The target was a DUF551 domain-containing protein from Paenibacillus: MNWVNIRDIYPDRWVLVEALAAHSNNHIRTIEEMSIVSEYDNPKNAWASYKKLHLSEPTRELYVFYTGNEFIEVIEQPFTGIRGLQ

The starting design was a 90-residue minibinder: DNGDAVVIKLIIEVPKSEFEEARKKIVKIVRDFLKDYPNEIVLASLGYNKNPDDKDRVTIVVQIIAENDPSAKEVAERLMEKLKKEFFEQ

This is the structural model for those sequences.
């Protein structure tokens, strides 16, 4: 799903998503396709779920976004040796 | 102390003509912190909204997620303070 589709399905929600297709340019990562893991009415529960999954499944590219935002992008983490995705 | 990450949100509104410079400045500031504090700052993202009452203005939502320990909280607060100083004359 793209961001427009997610906003249509989950208006005014906090969504935990997994990136399926993304690219990076000039330290910005653009998420072109993502899947919904879960959705919430508040940011706290979204981030709690993010933290749990990030700790147990660190290779998943997970993000929390608010669907009230028309556009979203991620400020790319500097490379810190996180190449364990192989 | 909840065991949850610390969520910090800053709302910055700029004229549309200044949007790209503001975005570039925010990204540079945040990325410098991500580089210096890779264990303290978990994620940083930007959300953009048009102002429905003024089409010449854009709202930028800066979201910073930090670890929930005293050192990470201090880093997140310094980042917030730096952004506020740059955009709000704090």

The binder's second strand paired with the target's backbone between Glu70 and Ile75. Its first helix lay against the target's His27, Ile28, Ile75 and Pro78, while its sheet covered an aromatic patch formed by the target's Trp14, Trp47, Tyr50 and Tyr63.

All structures and outcomes were computed predictions, with nothing measured in a laboratory. Each variant was compared with the parent sequence, the best design up to that point.

## Variant 1

The binder mutations Lys50→Arg and Val61→Thr were predicted to improve binding, and both were carried forward. On the second strand, Arg50 kept lysine's backbone hydrogen bond to target Glu70 and added a salt bridge, a plausible source of the gain. Position 61 only grazed target Asn69 before and after.

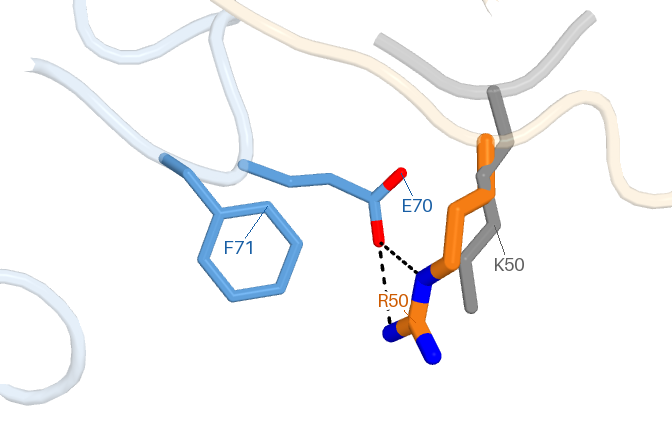
Lys50→Arg beside target Glu70 and Phe71, with the old side chain gray, the new one orange and target residues blue. Only one of the repeated predictions is pictured each time, with dashes for its possible hydrogen bonds; only those that persist from model to model count as bonds in the text.

## Variant 2

With Arg31→Ile and Arg50→Tyr, the design was predicted to bind worse. In the first helix, Ile31 touched target His27 and Ile75 but could not replace arginine's hydrogen bond to His27. Tyr50 rested on target Phe71 and gave up both links to Glu70. Either polar loss could have mattered.

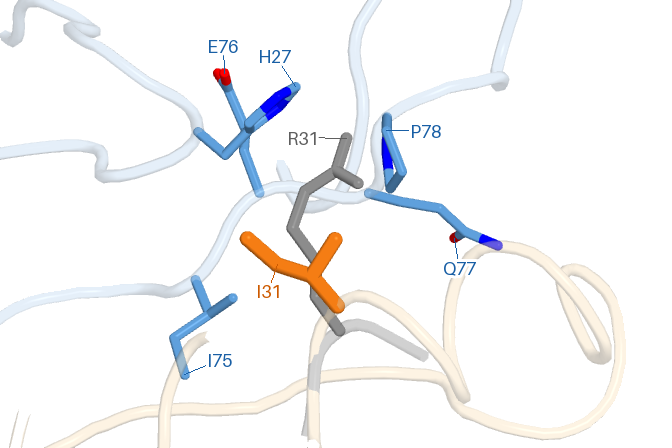
Arg31→Ile beside target His27, Ile75 and Pro78.

## Variant 3

Val7→Asp and Arg50→Met left predicted binding about the same. On the first strand, Asp7 met target Trp47 as valine had. Met50 lost the salt bridge to target Glu70 but kept the backbone hydrogen bond, suggesting that the charge pair was dispensable here.

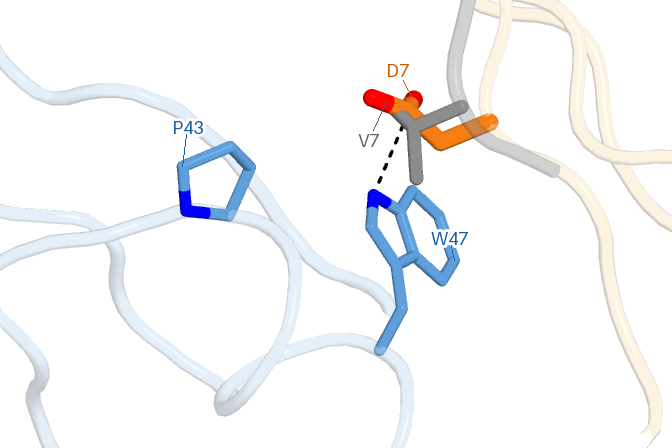
Val7→Asp beside target Pro43 and Trp47.

## Variant 4

The variant carrying Arg31→Met and Glu67→Gln was predicted to bind far worse. Met31 still touched target His27, but the hydrogen bond and the contact with target Pro78 were gone. On the third strand, neutral Gln67 lost glutamate's salt bridge to target Lys51. The costs of these losses could not be separated.

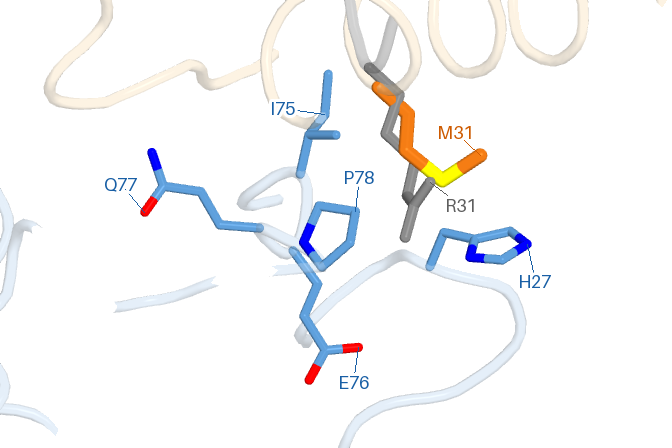
Arg31→Met beside target His27, Ile75 and Pro78.

## Variant 5

Predicted binding was worse after Asp4→Leu and Asn49→Asp. Loop position 4 hardly reached target Lys51 in either form. On the second strand, Asp49 kept hydrogen bonds to target Asn69 and Glu70 but lost one to the Gly68 backbone, perhaps because aspartate lacks asparagine's side-chain donor. The binder's Arg50 also lost its backbone hydrogen bond to Glu70.

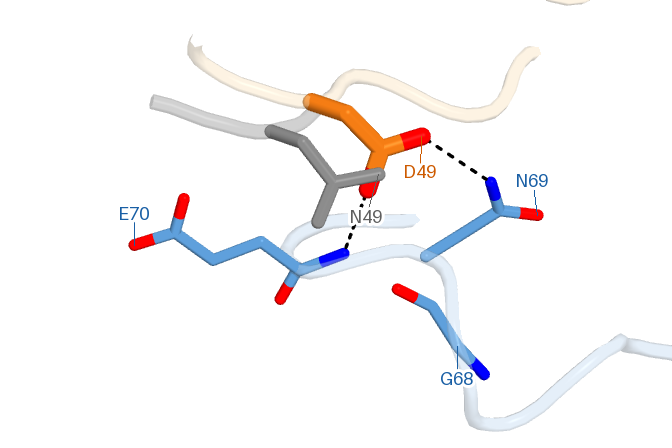
Asn49→Asp beside target Gly68, Asn69 and Glu70.

## Variant 6

Combining Val7→Tyr with Arg50→Asn made little difference to predicted binding. The larger Tyr7 reached target Trp14 and Pro43 as well as Trp47, while Asn50 kept only the backbone hydrogen bond to target Glu70. Added packing may have offset the lost salt bridge, or both effects may have been small.

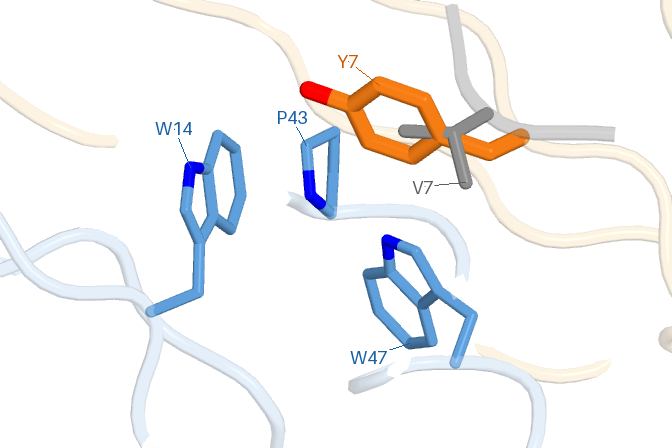
Val7→Tyr beside target Trp14, Pro43 and Trp47.

## Variant 7

Asn49→Glu and Arg50→Met gave a design predicted to bind far worse. Both positions nearly lost touch with the target, forfeiting their hydrogen bonds to its Gly68–Glu70 segment and the salt bridge. Since Met50 had been tolerated in variant 3, suspicion fell on Glu49, which was longer than asparagine and shared the charge of target Glu70.

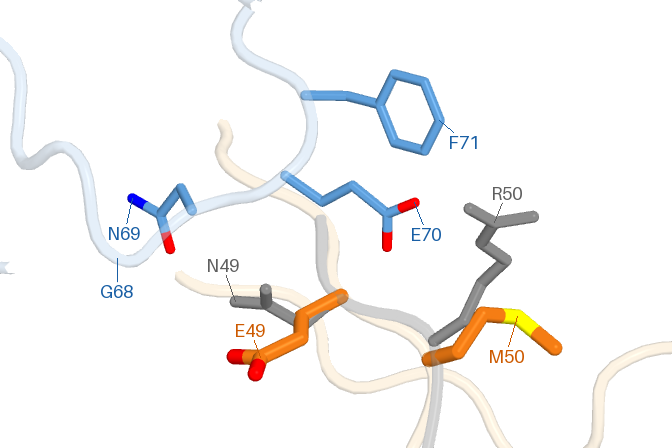
Asn49→Glu and Arg50→Met beside target Gly68 through Phe71.

## Variant 8

After Gly47→Asp and Gln63→Gly, predicted binding was far worse. Gly47 had sat near target Asn69, Phe71 and Ile72, where aspartate may not have fitted. On the third strand, Gln63 had touched target Trp14 and hydrogen-bonded to the Val64 backbone. The variant could not be placed reliably, so its contacts offered no explanation.

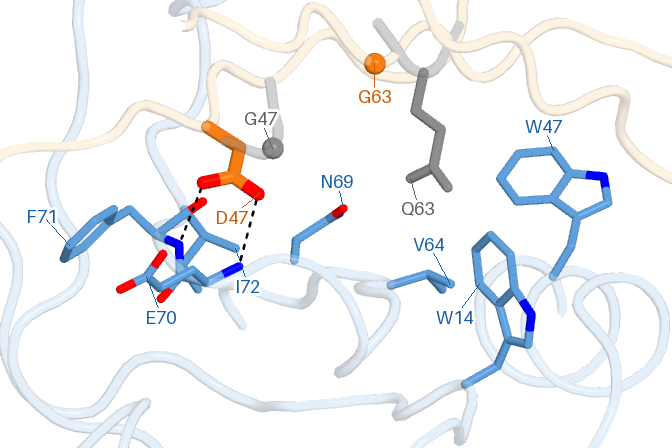
Gly47→Asp and Gln63→Gly with target Trp14, Val64, Asn69, Phe71 and Ile72.

## Variant 9

A design with Leu46→Tyr and Ile65→Met was predicted to bind about as well as the parent sequence. Tyr46 preserved the strand pairing and added a hydrogen bond to target Glu73, while third-strand Met65 reached beyond target Trp47 to Tyr50 and Lys51. However, binder Tyr48 let go of Glu73, and binder Leu34 of target Ile75, possibly cancelling the gains.

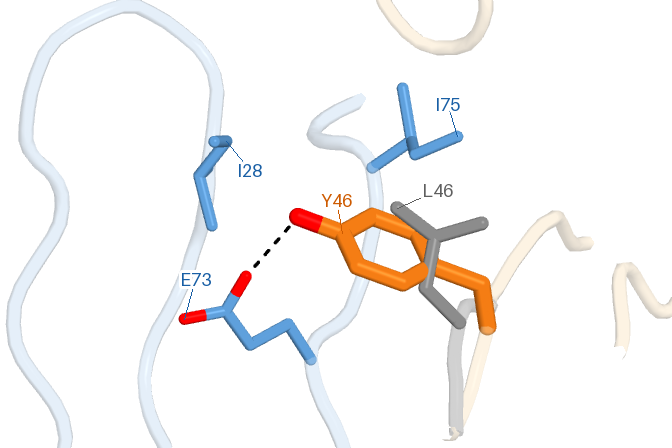
Leu46→Tyr beside target Ile28, Glu73 and Ile75.

## Variant 10

With Val7→Glu and Ile65→Leu, the design was predicted to bind better and became the parent sequence. Both positions stayed against target Trp47, and Leu65 also reached target Tyr50. Leucine branches farther from the backbone than isoleucine and may have fitted these rings better, although a contribution from Glu7 could not be excluded.

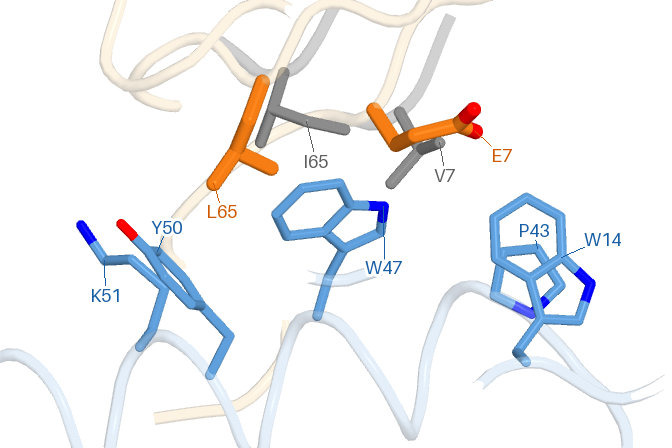
Ile65→Leu and Val7→Glu beside target Trp14, Trp47 and Tyr50.

## Variant 11

Leu43→Met together with Asn49→Asp worsened predicted binding. On the second strand, Met43 retained leucine's contacts with target Trp47, Tyr50 and Tyr63. Asp49 kept its hydrogen bonds but brought a negative charge close to target Glu70, a possible penalty in this parent sequence.

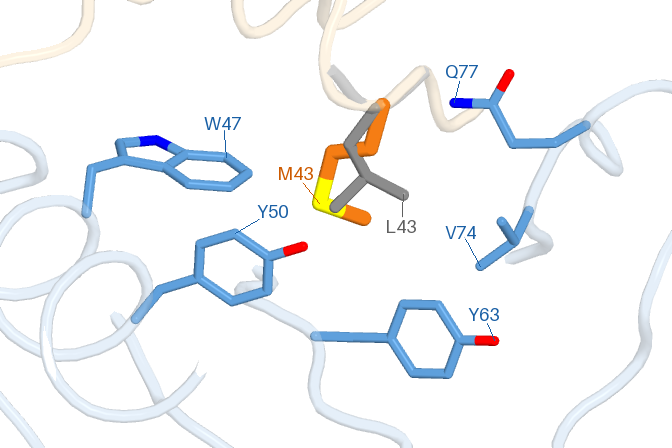
Leu43→Met beside target Trp47, Tyr50 and Tyr63.

## Variant 12

No clear change in binding was predicted for Asp4→Gln and Leu34→Ile. Gln4 remained at the fringe of the interface. In the first helix, Ile34 kept contact with target Gln77 but lost Ile75, which suggested that leucine's full reach was not essential.

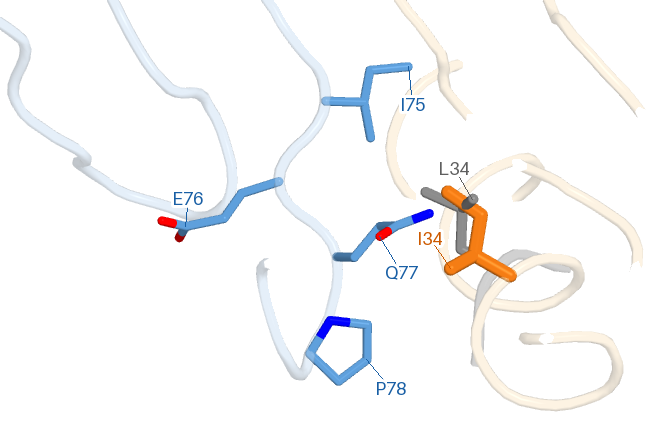
Leu34→Ile beside target Ile75 through Pro78.

## Variant 13

Asp4→Tyr and Leu34→Gln also left predicted binding essentially unchanged. Tyr4 gained contacts with target Lys44 and Ala48, and Gln34 exchanged nonpolar contact with target Ile75 for a hydrogen bond to its backbone. Position 34 thus appeared to accept polar and nonpolar side chains alike.

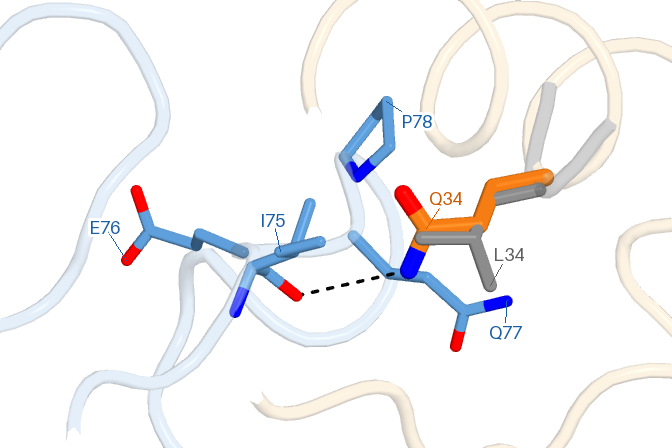
Leu34→Gln beside target Ile75 through Pro78.

## Variant 14

The design bearing Ser45→Lys and Leu46→Met was predicted to bind far worse. Ser45 had rested against target Val74, while Leu46 had paired with the backbone of target Glu73 and covered Ile75. A long, charged lysine may have disrupted the strand pairing, but the modelled complex was too uncertain to show this.

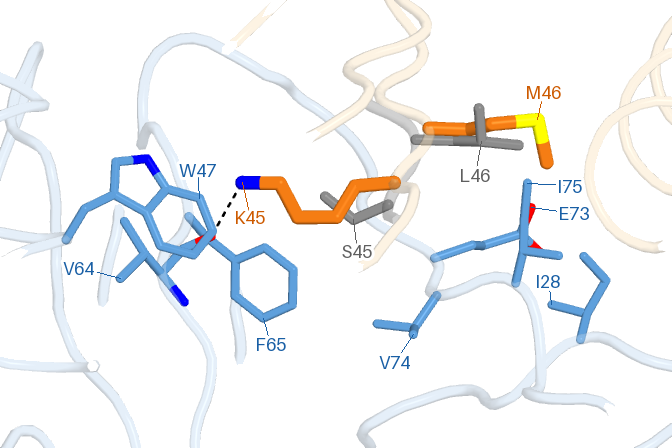
Ser45→Lys and Leu46→Met with target Phe65, Glu73, Val74 and Ile75.

## Variant 15

Ile41→Leu and Glu67→Asp were predicted to improve binding, and both entered the parent sequence. In the loop before the second strand, Ile41 had only brushed target Gln77, whereas Leu41 settled against Trp47, Tyr50, Lys51 and His54 of the target helix. The shorter Asp67 kept the salt bridge to Lys51 and added packing and a hydrogen bond with Trp47. Nearby, binder Ala5 met Trp47 as binder Glu7 moved to target Pro43. Fuller coverage of the helix probably helped, though neither mutation was tested alone.

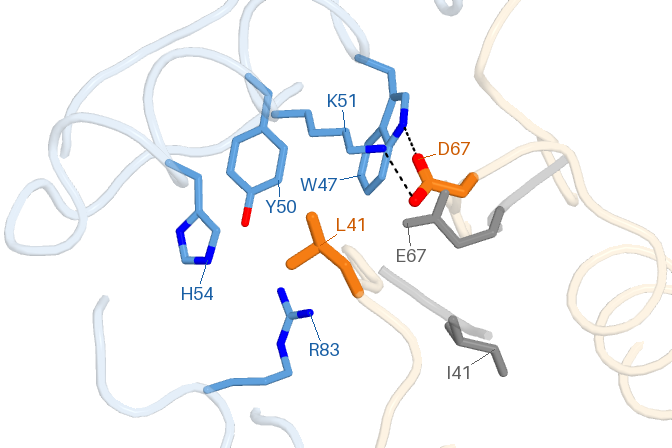
Ile41→Leu and Glu67→Asp beside target Trp47, Tyr50, Lys51 and His54, with the old binder laid onto the new pose.

## Variant 16

With Asn39→Asp and Ser45→Thr, predicted binding held level. Loop position 39 made no lasting target contact in either form. Thr45, only a methyl group larger than serine, kept the same contact with target Phe65.

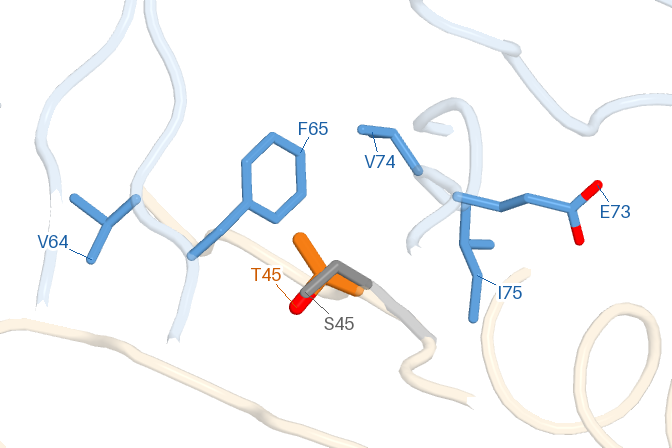
Ser45→Thr beside target Val64, Phe65 and Val74.

## Variant 17

Pairing Leu43→Met with Ser45→Thr gave about the same predicted binding. Met43 matched leucine's contacts with target Trp47, Tyr50, Tyr63 and Val64, and Thr45 again met target Phe65. The aromatic patch seemed to accept either hydrophobic side chain at position 43.

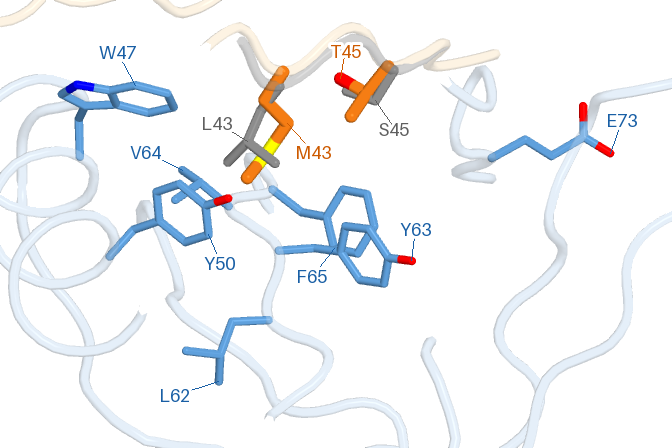
Leu43→Met and Ser45→Thr beside target Trp47, Tyr50, Tyr63 and Phe65.

## Variant 18

The variant with Asn39→Asp and Asn49→Asp was predicted to bind much like the parent sequence. Asp39 had no steady partner, and Asp49 kept its hydrogen bonds while again lying near the like charge of target Glu70. The contacts did not explain why Asp49 was tolerated here after accompanying losses in variants 5 and 11.

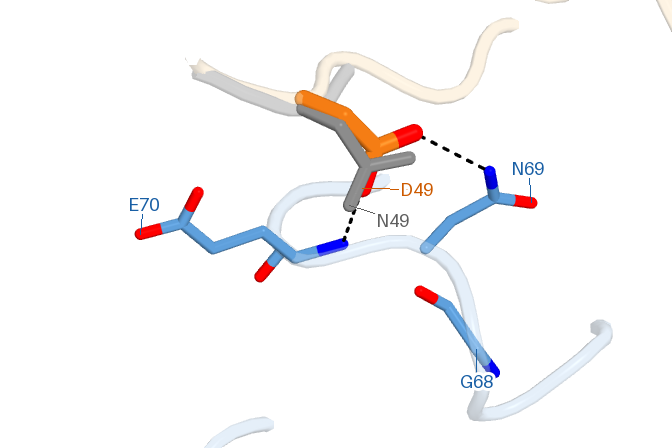
Asn49→Asp beside target Gly68, Asn69 and Glu70.

## The resulting design

Variant 15 was the best overall, predicted to bind far better than the start through a confidently modelled interface. It carried Val7→Glu, Ile41→Leu, Lys50→Arg, Val61→Thr, Ile65→Leu and Glu67→Asp.

Its sequence was: DNGDAVEIKLIIEVPKSEFEEARKKIVKIVRDFLKDYPNELVLASLGYNRNPDDKDRVTITVQILADNDPSAKEVAERLMEKLKKEFFEQ

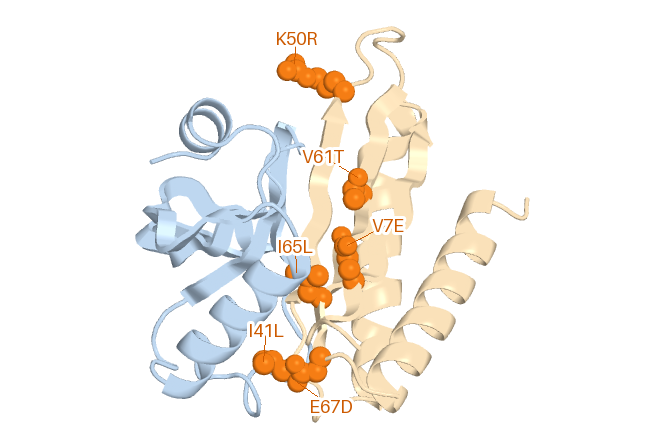
The final complex, with the target pale blue, the binder pale orange and side chains that differ from the start as orange spheres.

The predictions favored a binder whose positions 44, 46 and 48 paired with the target's backbone from Glu70 to Ile75. Along that binder strand, they favored serine or threonine at 45, glycine at 47 and asparagine at 49. Arginine served well at 50, although methionine and asparagine were tolerated when the backbone hydrogen bond survived.

Over the target's Trp47 and Tyr50, they favored hydrophobic side chains such as leucine at binder positions 41, 43 and 65, flanked by an acid at 67 to meet target Lys51. In the binder's helix, the best design kept Val27 and Val30 against target Ile75, and Arg31 hydrogen-bonded to target His27. Binder positions 7, 34 and 39 appeared permissive.

Because mutations came in pairs, the cautions remained inferences. The predictions argued against large or charged residues at binder positions 45 and 47, against glutamate and, less consistently, aspartate at 49, and against removing the polar contacts at 31, 63 and 67.